Engineer: The target is a DUF4262 domain-containing protein: MTTDPQTLAWLDQEDSRLAQTIRAYRVAVQYVMRGEESDEPPFGYTVGLFGVGHPELVVVGVGHETACRMLNTVADLVLDGRDLLPGEVIGQEDGERMLTVEVLPNPAEVLFSANRFYQRPDEFSVPAYQLTWAHAGGVFPWDRGYPCPPECQPRPGTWRA

The starting minibinder is: MFEKIKKFFKKVKEEFKDDKEVLKALDKVEKKLKEKVKEKGLEDSKLDLRQVTNLNNPDKPLRFQVFVEEDGKLKLILDMGDGIEVIN

In silico complex, binder last:
Amino acid sequence: MTTDPQTLAWLDQEDSRLAQTIRAYRVAVQYVMRGEESDEPPFGYTVGLFGVGHPELVVVGVGHETACRMLNTVADLVLDGRDLLPGEVIGQEDGERMLTVEVLPNPAEVLFSANRFYQRPDEFSVPAYQLTWAHAGGVFPWDRGYPCPPECQPRPGTWRA
Amino acid sequence: MFEKIKKFFKKVKEEFKDDKEVLKALDKVEKKLKEKVKEKGLEDSKLDLRQVTNLNNPDKPLRFQVFVEEDGKLKLILDMGDGIEVIN
């Protein structure tokens, strides 16, 4: 199956808009919602951190306002010089969820707009971290007493776009 | 038939029910998607339909991406812009 010329022209325009967004805000944030019959939750991701030598960031299983806050907050840390490490826990302001940095092992199956923007083939996808959020009380998916089924926040490598 | 496509756009159109220009654009997007699916001989049930939002400007009409799976990989078959201008 091949992409037709009209779709290719549209994609070139979208890449240009994305570049303008990154120039204006240092990072772009995209949020993806699936059809109502999908059992996969929505997700958000950054485009722009690869350009400064850092993996892109991903959150899954949260609404667009929460994704926007999580991604922009952590992206600002990175853009201000912080180099995130897998396993690192990021504390947020009071009342906000704690985040753990995890390697996303299948970024080619998730970050389509980032890989198109940076012209990365699947074999050399931009790298990405999933920011795994905790429930109230700091309960992460691997903790005893985690209140949600796996569909609430799928684990890195078990889901794709 | 196009049941998956119809359900997807019904949900999106409810979000914009008071905006006639966006509804017209969504009708054009849905029609073009059905035409491309028929032209390419694709099965409606195998489409991966997505609504994509640029959170830097969330008030703009949304971007839509449609993929199919080939040999275990997702392949983009349609990417549609603001929903008002791009599809003819």
């Amino acid at each position: 199956m091949t992409t037709d010329p009209q779709t290719l022209a549209w994609l070139d325009q979208e890449d240009s808009r994305l570049a303008q967004t990154i120039r204006a805000y240092r990072v772009a944030v995209q949020y993806v919602m699936r059809g109502e019959e999908s059992d996969e939750p929505p997700f958000g991701y950054t485009v722009g951190l690869f350009g400064v030598g850092h993996p892109e960031l991903v959150v899954v299983g949260v609404g667009h306002e929460t994704a926007c806050r999580m991604l922009n907050t952590v992206a600002d840390l990175v853009l201000d010089g912080r180099d995130l490490l897998p396993g690192e826990v990021i504390g947020q302001e009071d009342g906000e969820r704690m985040l753990t940095v995890e390697v996303l092992p299948n970024p080619a199956e998730v970050l389509f707009s980032a890989n198109r923007f940076y012209q990365r083939p699947d074999e050399f996808s931009v790298p990405a971290y999933q920011l795994t959020w905790a429930h109230a009380g700091g309960v992460f998916p691997w903790d005893r007493g985690y209140p949600c089924p796996p569909e609430c926040q799928p684990r890195p490598g078990t889901w794709r776009a | 038939m196009f049941e998956k496509i119809k359900k997807f756009f019904k949900k999106v159109k409810e979000e914009f029910k008071d905006d006639k220009e966006v509804l017209k654009a969504l009708d054009k997007v849905e029609k073009k998607l059905k035409e491309k699916v028929k032209e390419k001989g694709l099965e409606d049930s195998k489409l991966d339909l997505r609504q994509v939002t640029n959170l830097n400007n969330p008030d703009k009409p949304l971007r839509f991406q449609v993929f199919v799976e080939e040999d275990g990989k997702l392949k983009l078959i349609l990417d549609m812009g603001d929903g008002i201008e791009v599809i003819n």

Analyst: Every structure and binding outcome here is a computed prediction, not a measurement.

Engineer: The first mutation is N to L at position 56, a binder loop residue that rests against target T21, Y25 and A28 and hydrogen-bonds to the V29 backbone. Is the variant a stronger binder or a weaker one?

Analyst: A weaker one, by prediction, so the starting design remains the baseline. Its pose is too uncertain to read, though leucine's side chain cannot make asparagine's hydrogen bonds.

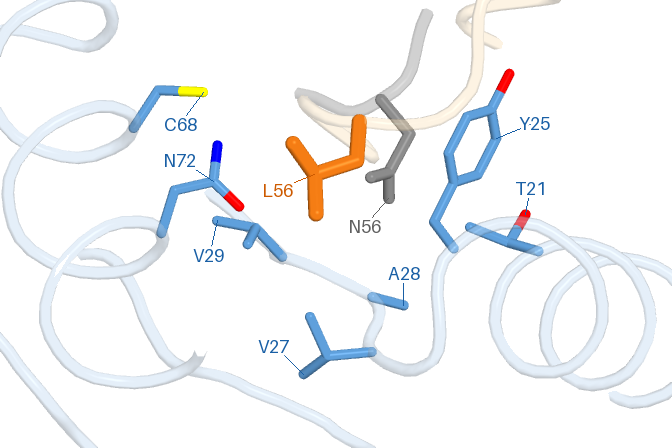
N to L at position 56 near target T21, Y25 and V29, with the old side chain gray, the new one orange and target residues blue. Only one of the repeated predictions is pictured each time, with dashes for its possible hydrogen bonds; the text counts only contacts that most of the models share.

Engineer: Describe how N to V at position 56, starting from those same contacts, compares with the baseline.

Analyst: It is predicted to bind far more weakly, and N56 stays. Again there is no reliable pose, but losing the polar amide may be the cost.

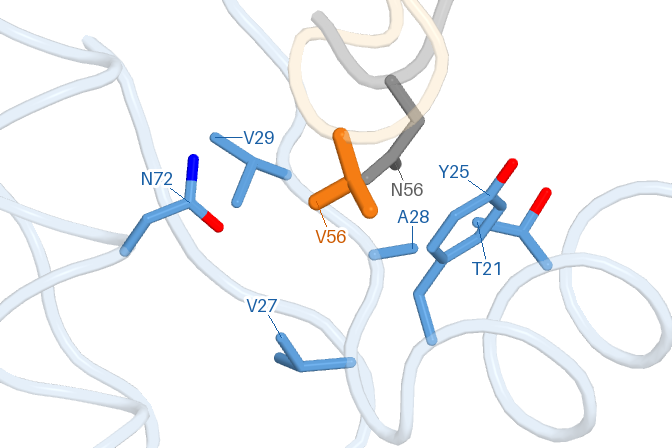
N to V at position 56, with target T21, Y25 and V29.

Engineer: Next come L to F at position 49 and F to W at position 67. In the binder's first strand, L49 grazes target M33, R34 and G35; in its second, F67 lies against target F112. Is the pair predicted to strengthen or weaken binding?

Analyst: To strengthen it greatly, and both enter the baseline. F49 makes a backbone hydrogen bond with target G35, and W67 keeps the F112 contact. Binder K11 gains target M33 and R34, while N56 trades target T21 and its V29 bond for a bond to N72. Longer strand pairing and a broader ring could both help, but this step cannot separate them.

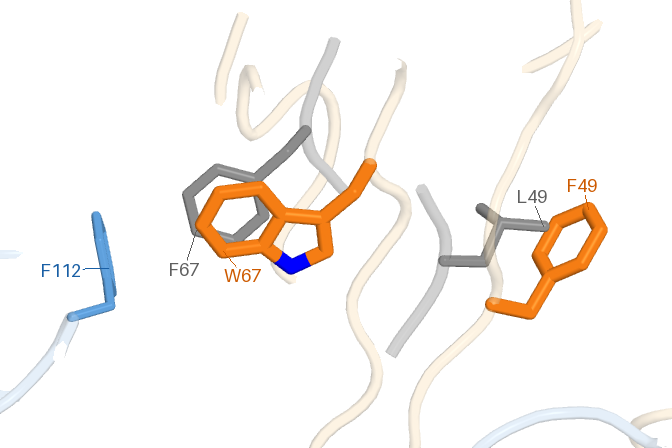
L to F at position 49 and F to W at position 67, with target F112.

Engineer: Take R to E at position 50. This first-strand arginine touches target V32 and bonds to the A161 backbone, close to the target's similarly charged R34. Stronger or weaker?

Analyst: Much weaker in the prediction, so R50 stays. The pose shifts, glutamate hardly reaches V32, and binder W67 leaves target F112. Arginine's reach seems to outweigh any repulsion from R34.

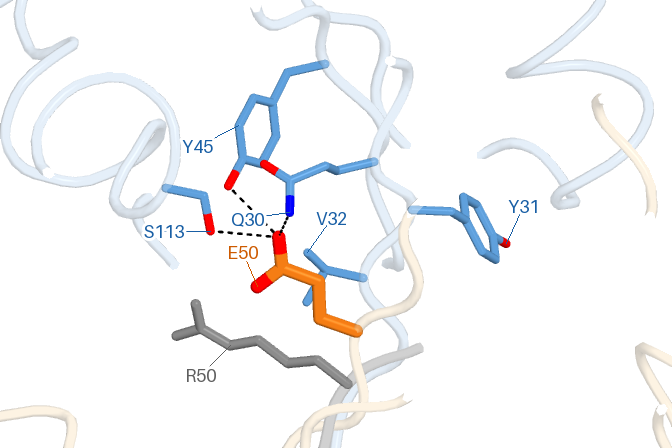
R to E at position 50, with the old binder laid onto the new pose beside target Q30, Y31 and V32.

Engineer: Now V to L at position 12, with Q to Y at position 51. V12, in the binder's first helix, brushes target M33, and first-strand Q51 pairs with that residue's backbone. How does binding compare?

Analyst: It is modelled as weaker, and neither is kept. Both new side chains press against M33 and the backbone bond survives, but the binder loses contacts with target F112 and T7. Extra bulk here may unsettle distant contacts, though neither mutation can be singled out.

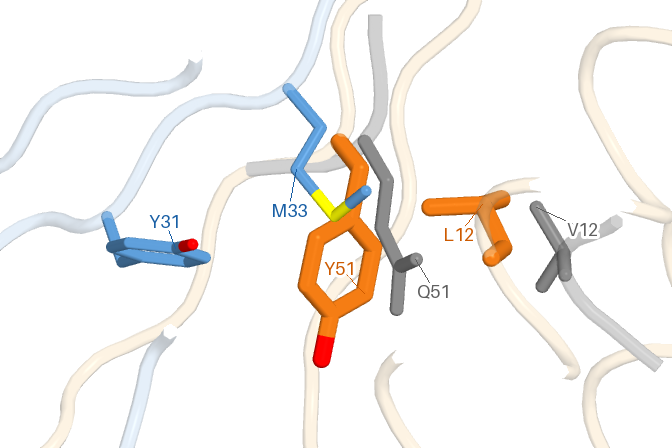
V to L at position 12 and Q to Y at position 51, with target Y31 and M33.

Engineer: D48, in the binder's first strand, forms a salt bridge with target R34. Does D to E at position 48 strengthen or weaken binding?

Analyst: It is predicted to strengthen it, and joins the baseline. Glutamate keeps the bridge and also touches target S38, probably because it carries the same charge on a longer arm. Elsewhere, the binder gains contacts with target M1, D4 and Q6 and loses some with E37 and T7.

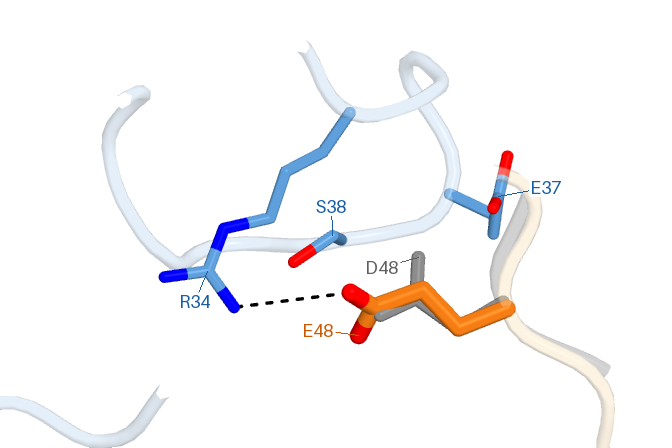
D to E at position 48, with target R34, E37 and S38.

Engineer: L74, in the binder's third strand, only skims target A161. Does L to Y at position 74 make a stronger binder or a weaker one?

Analyst: Neither; predicted binding is about equal, so L74 stays. Tyrosine settles against A161, but binder R50 loses its hydrogen bond there, so gains and losses may cancel.

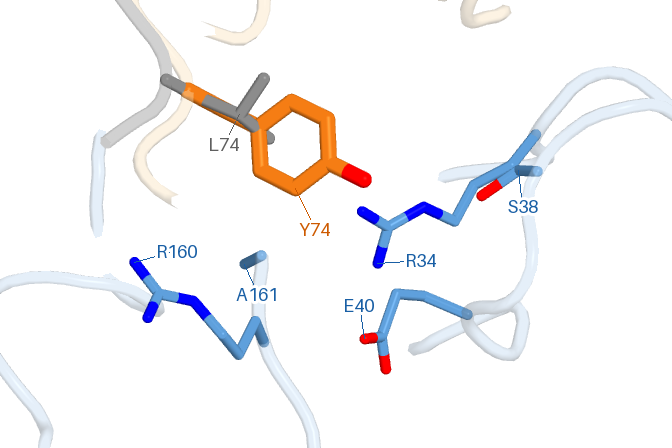
L to Y at position 74, with target R34, R160 and A161.

Engineer: In the same strand, L78 rests on target D4. Describe the effect of L to Y at position 78.

Analyst: The variant is expected to bind more weakly and is set aside. Tyrosine leaves D4 and just grazes target T7, while binder K36 loses its bond to target Q6. The rigid ring may fit this spot poorly.

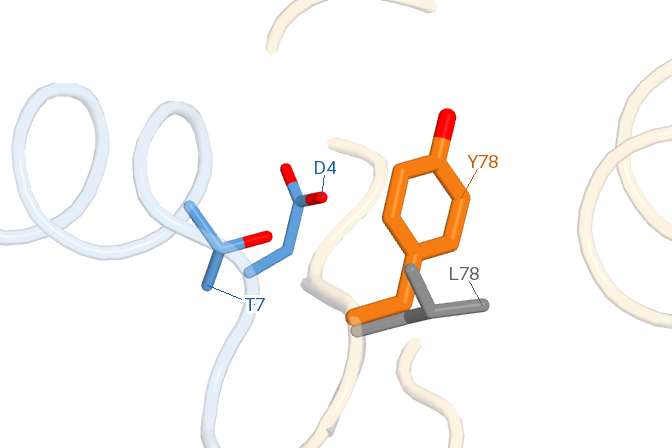
L to Y at position 78, with target D4 and T7.

Engineer: W to F at position 67 restores the binder's original residue where tryptophan meets target F112. Does that strengthen or weaken binding?

Analyst: It is predicted to weaken it sharply, so W67 stays. Phenylalanine still meets F112, but some contacts with target M33 and M1 disappear. This isolates tryptophan's value in the present baseline; its larger ring may help seat the whole binder.

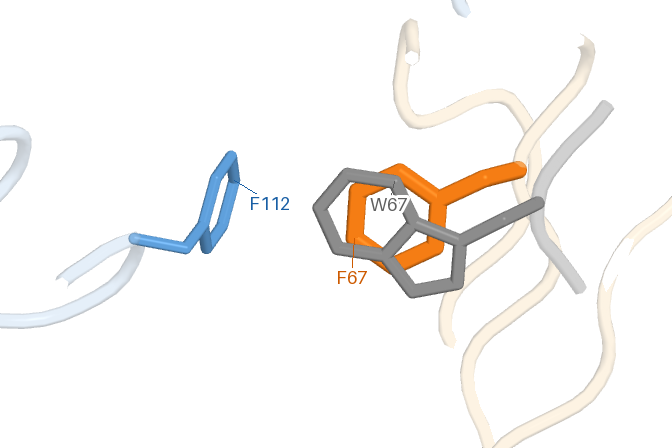
W to F at position 67, with target F112.

Engineer: L to M at position 78 again replaces the leucine lying on target D4. Which describes it better, stronger or weaker?

Analyst: Neither; computed binding is about the same, and L78 remains. Methionine only brushes target D4 and T7. The bond to target Q6 goes here too, so that loss alone is unlikely to explain tyrosine's result. A flexible chain may simply be easier to accommodate.

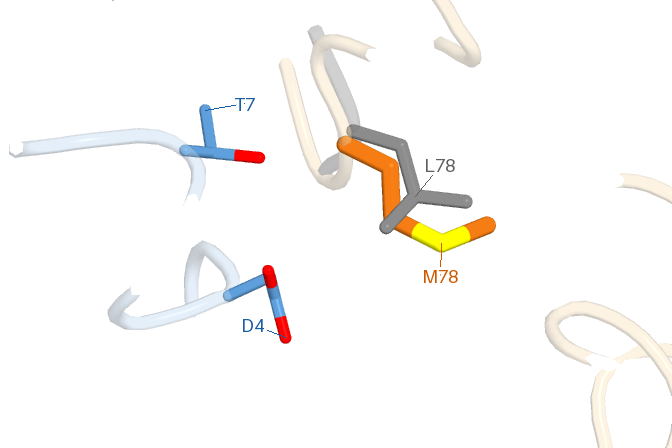
L to M at position 78, with target D4 and T7.

Engineer: N54, in the binder's first strand, lightly touches target L18, T21 and A28 through Q30. How does N to D at position 54 compare with the baseline?

Analyst: It is predicted to bind more tightly and is carried forward. Aspartate merely grazes target V29, so its own contacts do not explain the gain. The effect may be indirect: binder E15 now reaches target M33 and H64, and binder K7 meets target E36, although some other contacts go.

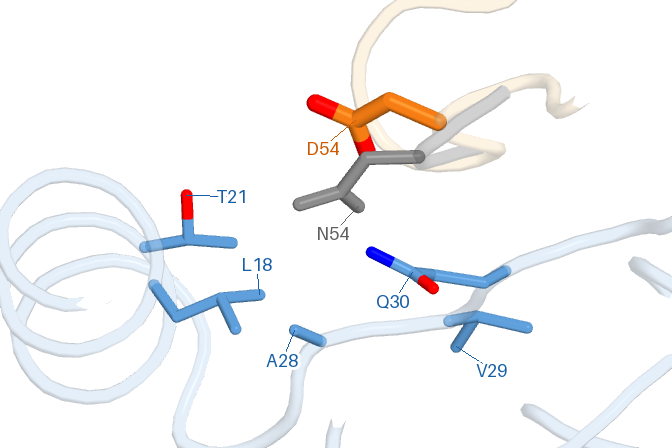
N to D at position 54, with target L18, T21 and V29.

Engineer: Binder R50 still lies against target V32, near R34. Is R to T at position 50 expected to strengthen or weaken binding?

Analyst: To weaken it, so R50 stays. Threonine touches R34 instead of V32, and the binder's loop loses target A67 and T21. As with glutamate, removing the like charge apparently does not repay the loss of arginine's long side chain.

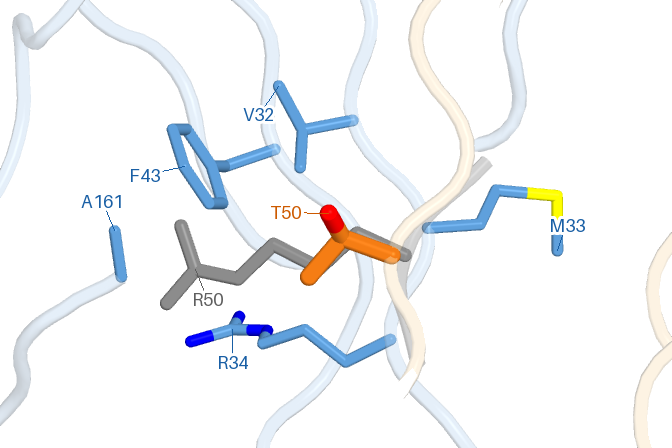
R to T at position 50, with target V32, R34 and A161.

Engineer: E70, in the binder's second strand, hydrogen-bonds to the backbone of target M1. Is the binder stronger or weaker with E to Y at position 70?

Analyst: Weaker, as modelled, and the baseline stands. Tyrosine finds no lasting contact, and binder V68 also loses M1. Glutamate probably helps hold the target's N-terminus in place.

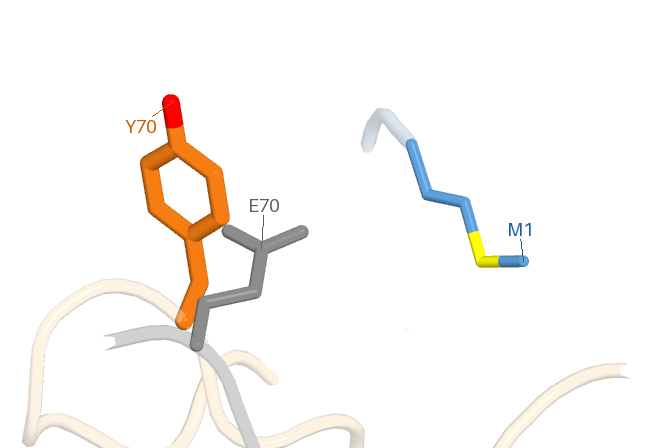
E to Y at position 70, with target M1.

Engineer: Describe G to F at position 81, where a binder loop glycine makes faint contact with target W10.

Analyst: Predicted binding is weaker, so G81 stays. Phenylalanine reaches target E14 and R17, but the pose moves and the binder's first helix loses contacts with target M33 and R34. Making room for the ring may cost more than it adds.

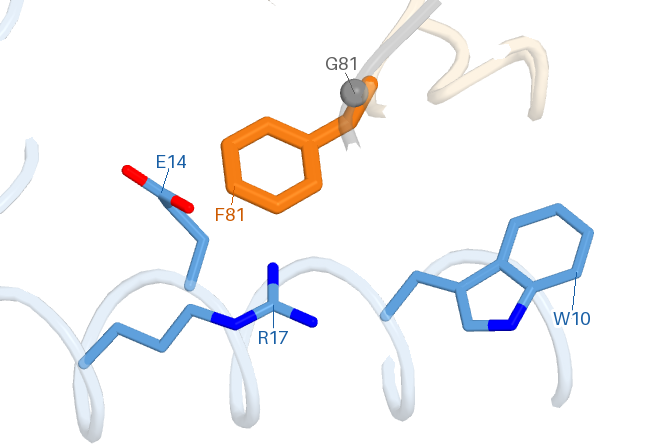
G to F at position 81, with target W10, E14 and R17.

Engineer: This step changes two binder loops: L to V at position 55 and D to V at position 82. L55 pairs with the target's V29 backbone and nestles among V29, Y31, H64, A67 and C68. D82 touches target W10 and forms a salt bridge with R17. Does binding strengthen or weaken?

Analyst: It is predicted to weaken, and both are dropped. V55 keeps the backbone bond but touches only V29 and C68, while V82 has no stable partner. Either the emptier pocket or the lost bridge could be responsible.

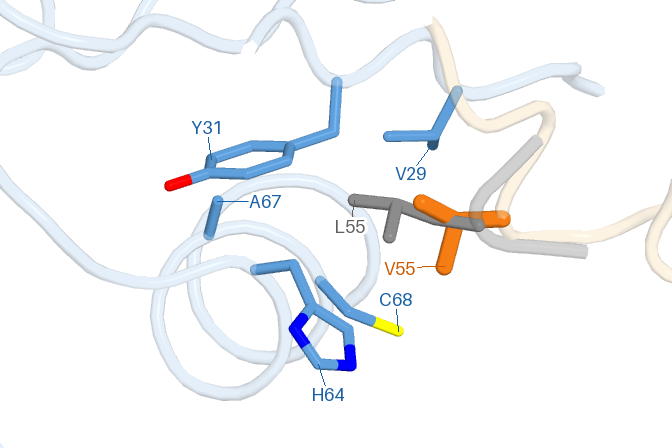
L to V at position 55, with target V29, Y31, H64, A67 and C68.

Engineer: S45, in a binder loop, scarcely meets target M1. Does S to P at position 45 give a stronger or weaker binder?

Analyst: A far weaker one in the prediction, so S45 stays. Proline makes no persistent contact, and the binder's first helix loses contacts with target M33, R34 and E36. Proline's restricted backbone may reshape the loop and disturb that helix.

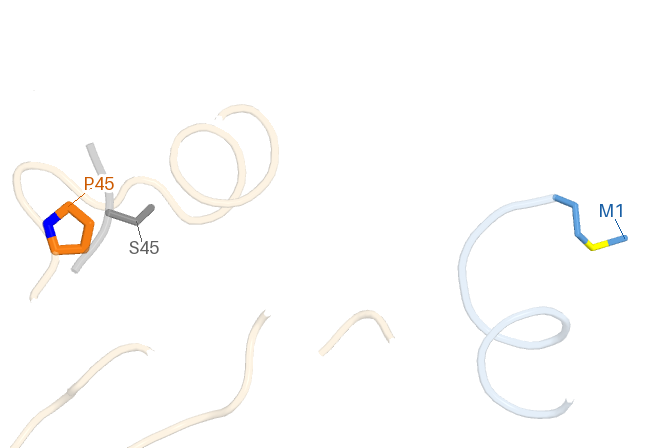
S to P at position 45, with target M1.

Engineer: Consider Q to W at position 51 with N to L at position 56. Binder Q51 pairs with target M33's backbone; N56 now touches target T21 and Y25 and bonds to the V27 and V29 backbones. How does the variant compare?

Analyst: It is computed to bind far more weakly, and neither is kept. Tryptophan retains the pairing and lies against target Y31, M33 and H64. Leucine touches target V27 through V29 without hydrogen bonds. Its earlier result suggests leucine contributes to the loss, but tryptophan's share is unknown.

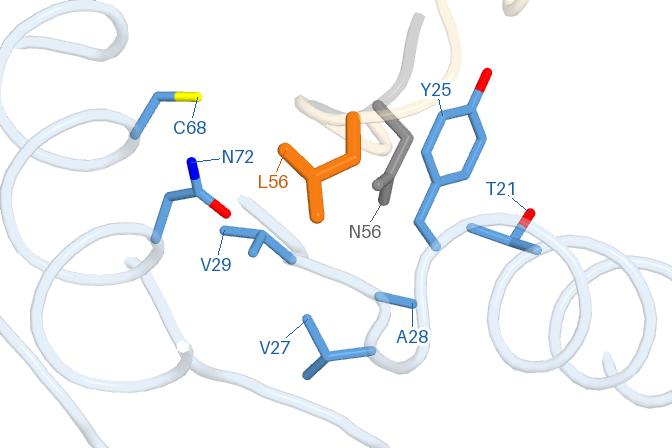
N to L at position 56, with target V27, A28 and V29.

Engineer: From those same asparagine contacts, does N to I at position 56 strengthen or weaken binding?

Analyst: It is predicted to weaken it, so N56 remains. Isoleucine touches target T21, Y25, A28 and V29 but loses the hydrogen bonds. As with leucine and valine, a nonpolar side chain seems a poor substitute for an amide beside exposed target backbone.

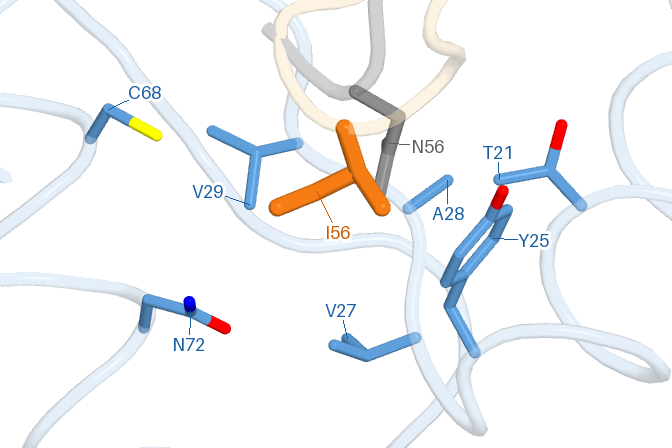
N to I at position 56, with target T21, Y25, A28 and V29.

Engineer: Which design is best overall?

Analyst: The one carrying D to E at position 48, L to F at position 49, N to D at position 54 and F to W at position 67. It is predicted to bind far better than the start, with a confidently modelled interface.

Its sequence is: MFEKIKKFFKKVKEEFKDDKEVLKALDKVEKKLKEKVKEKGLEDSKLEFRQVTDLNNPDKPLRFQVWVEEDGKLKLILDMGDGIEVIN

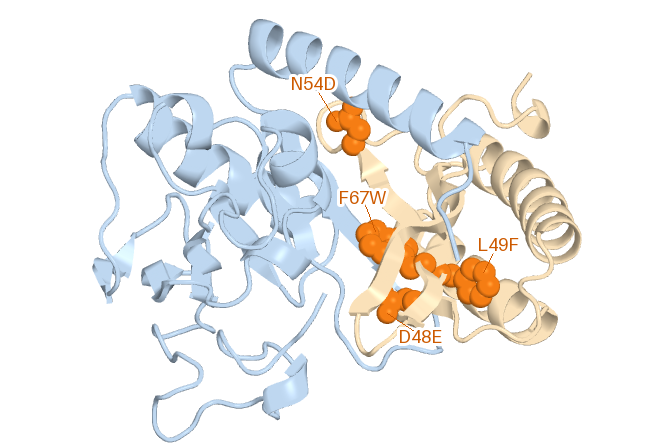
The final complex, with the target pale blue, the binder pale orange and side chains that differ from the start as orange spheres.

Engineer: What does this target want from a binder?

Analyst: The predictions favor backbone pairing from binder positions 49, 51, 53 and 55 to target G35, M33, Y31 and V29, with the binder's first helix covering M33. They favor tryptophan at 67 against target F112, a long arginine at 50 over target V32, and a hydrogen-bonding asparagine at 56. Glutamate at 48 and aspartate at 54 help for less certain reasons; in the final model, E48 rests on target E37 without its earlier salt bridge.

They also favor glutamate at 70 and leucine or methionine at 78, along the target's N-terminal stretch. F49, the pocket-filling L55 and the salt-bridging D82 have support only from paired mutations.

The changes to avoid, by prediction, are aliphatic side chains at 56, shorter ones at 50, proline at 45, and aromatic rings at 70, 78 or 81. Rings at 51 are suspect too, though seen only in pairs. Added bulk often makes a local contact while costing others across the interface.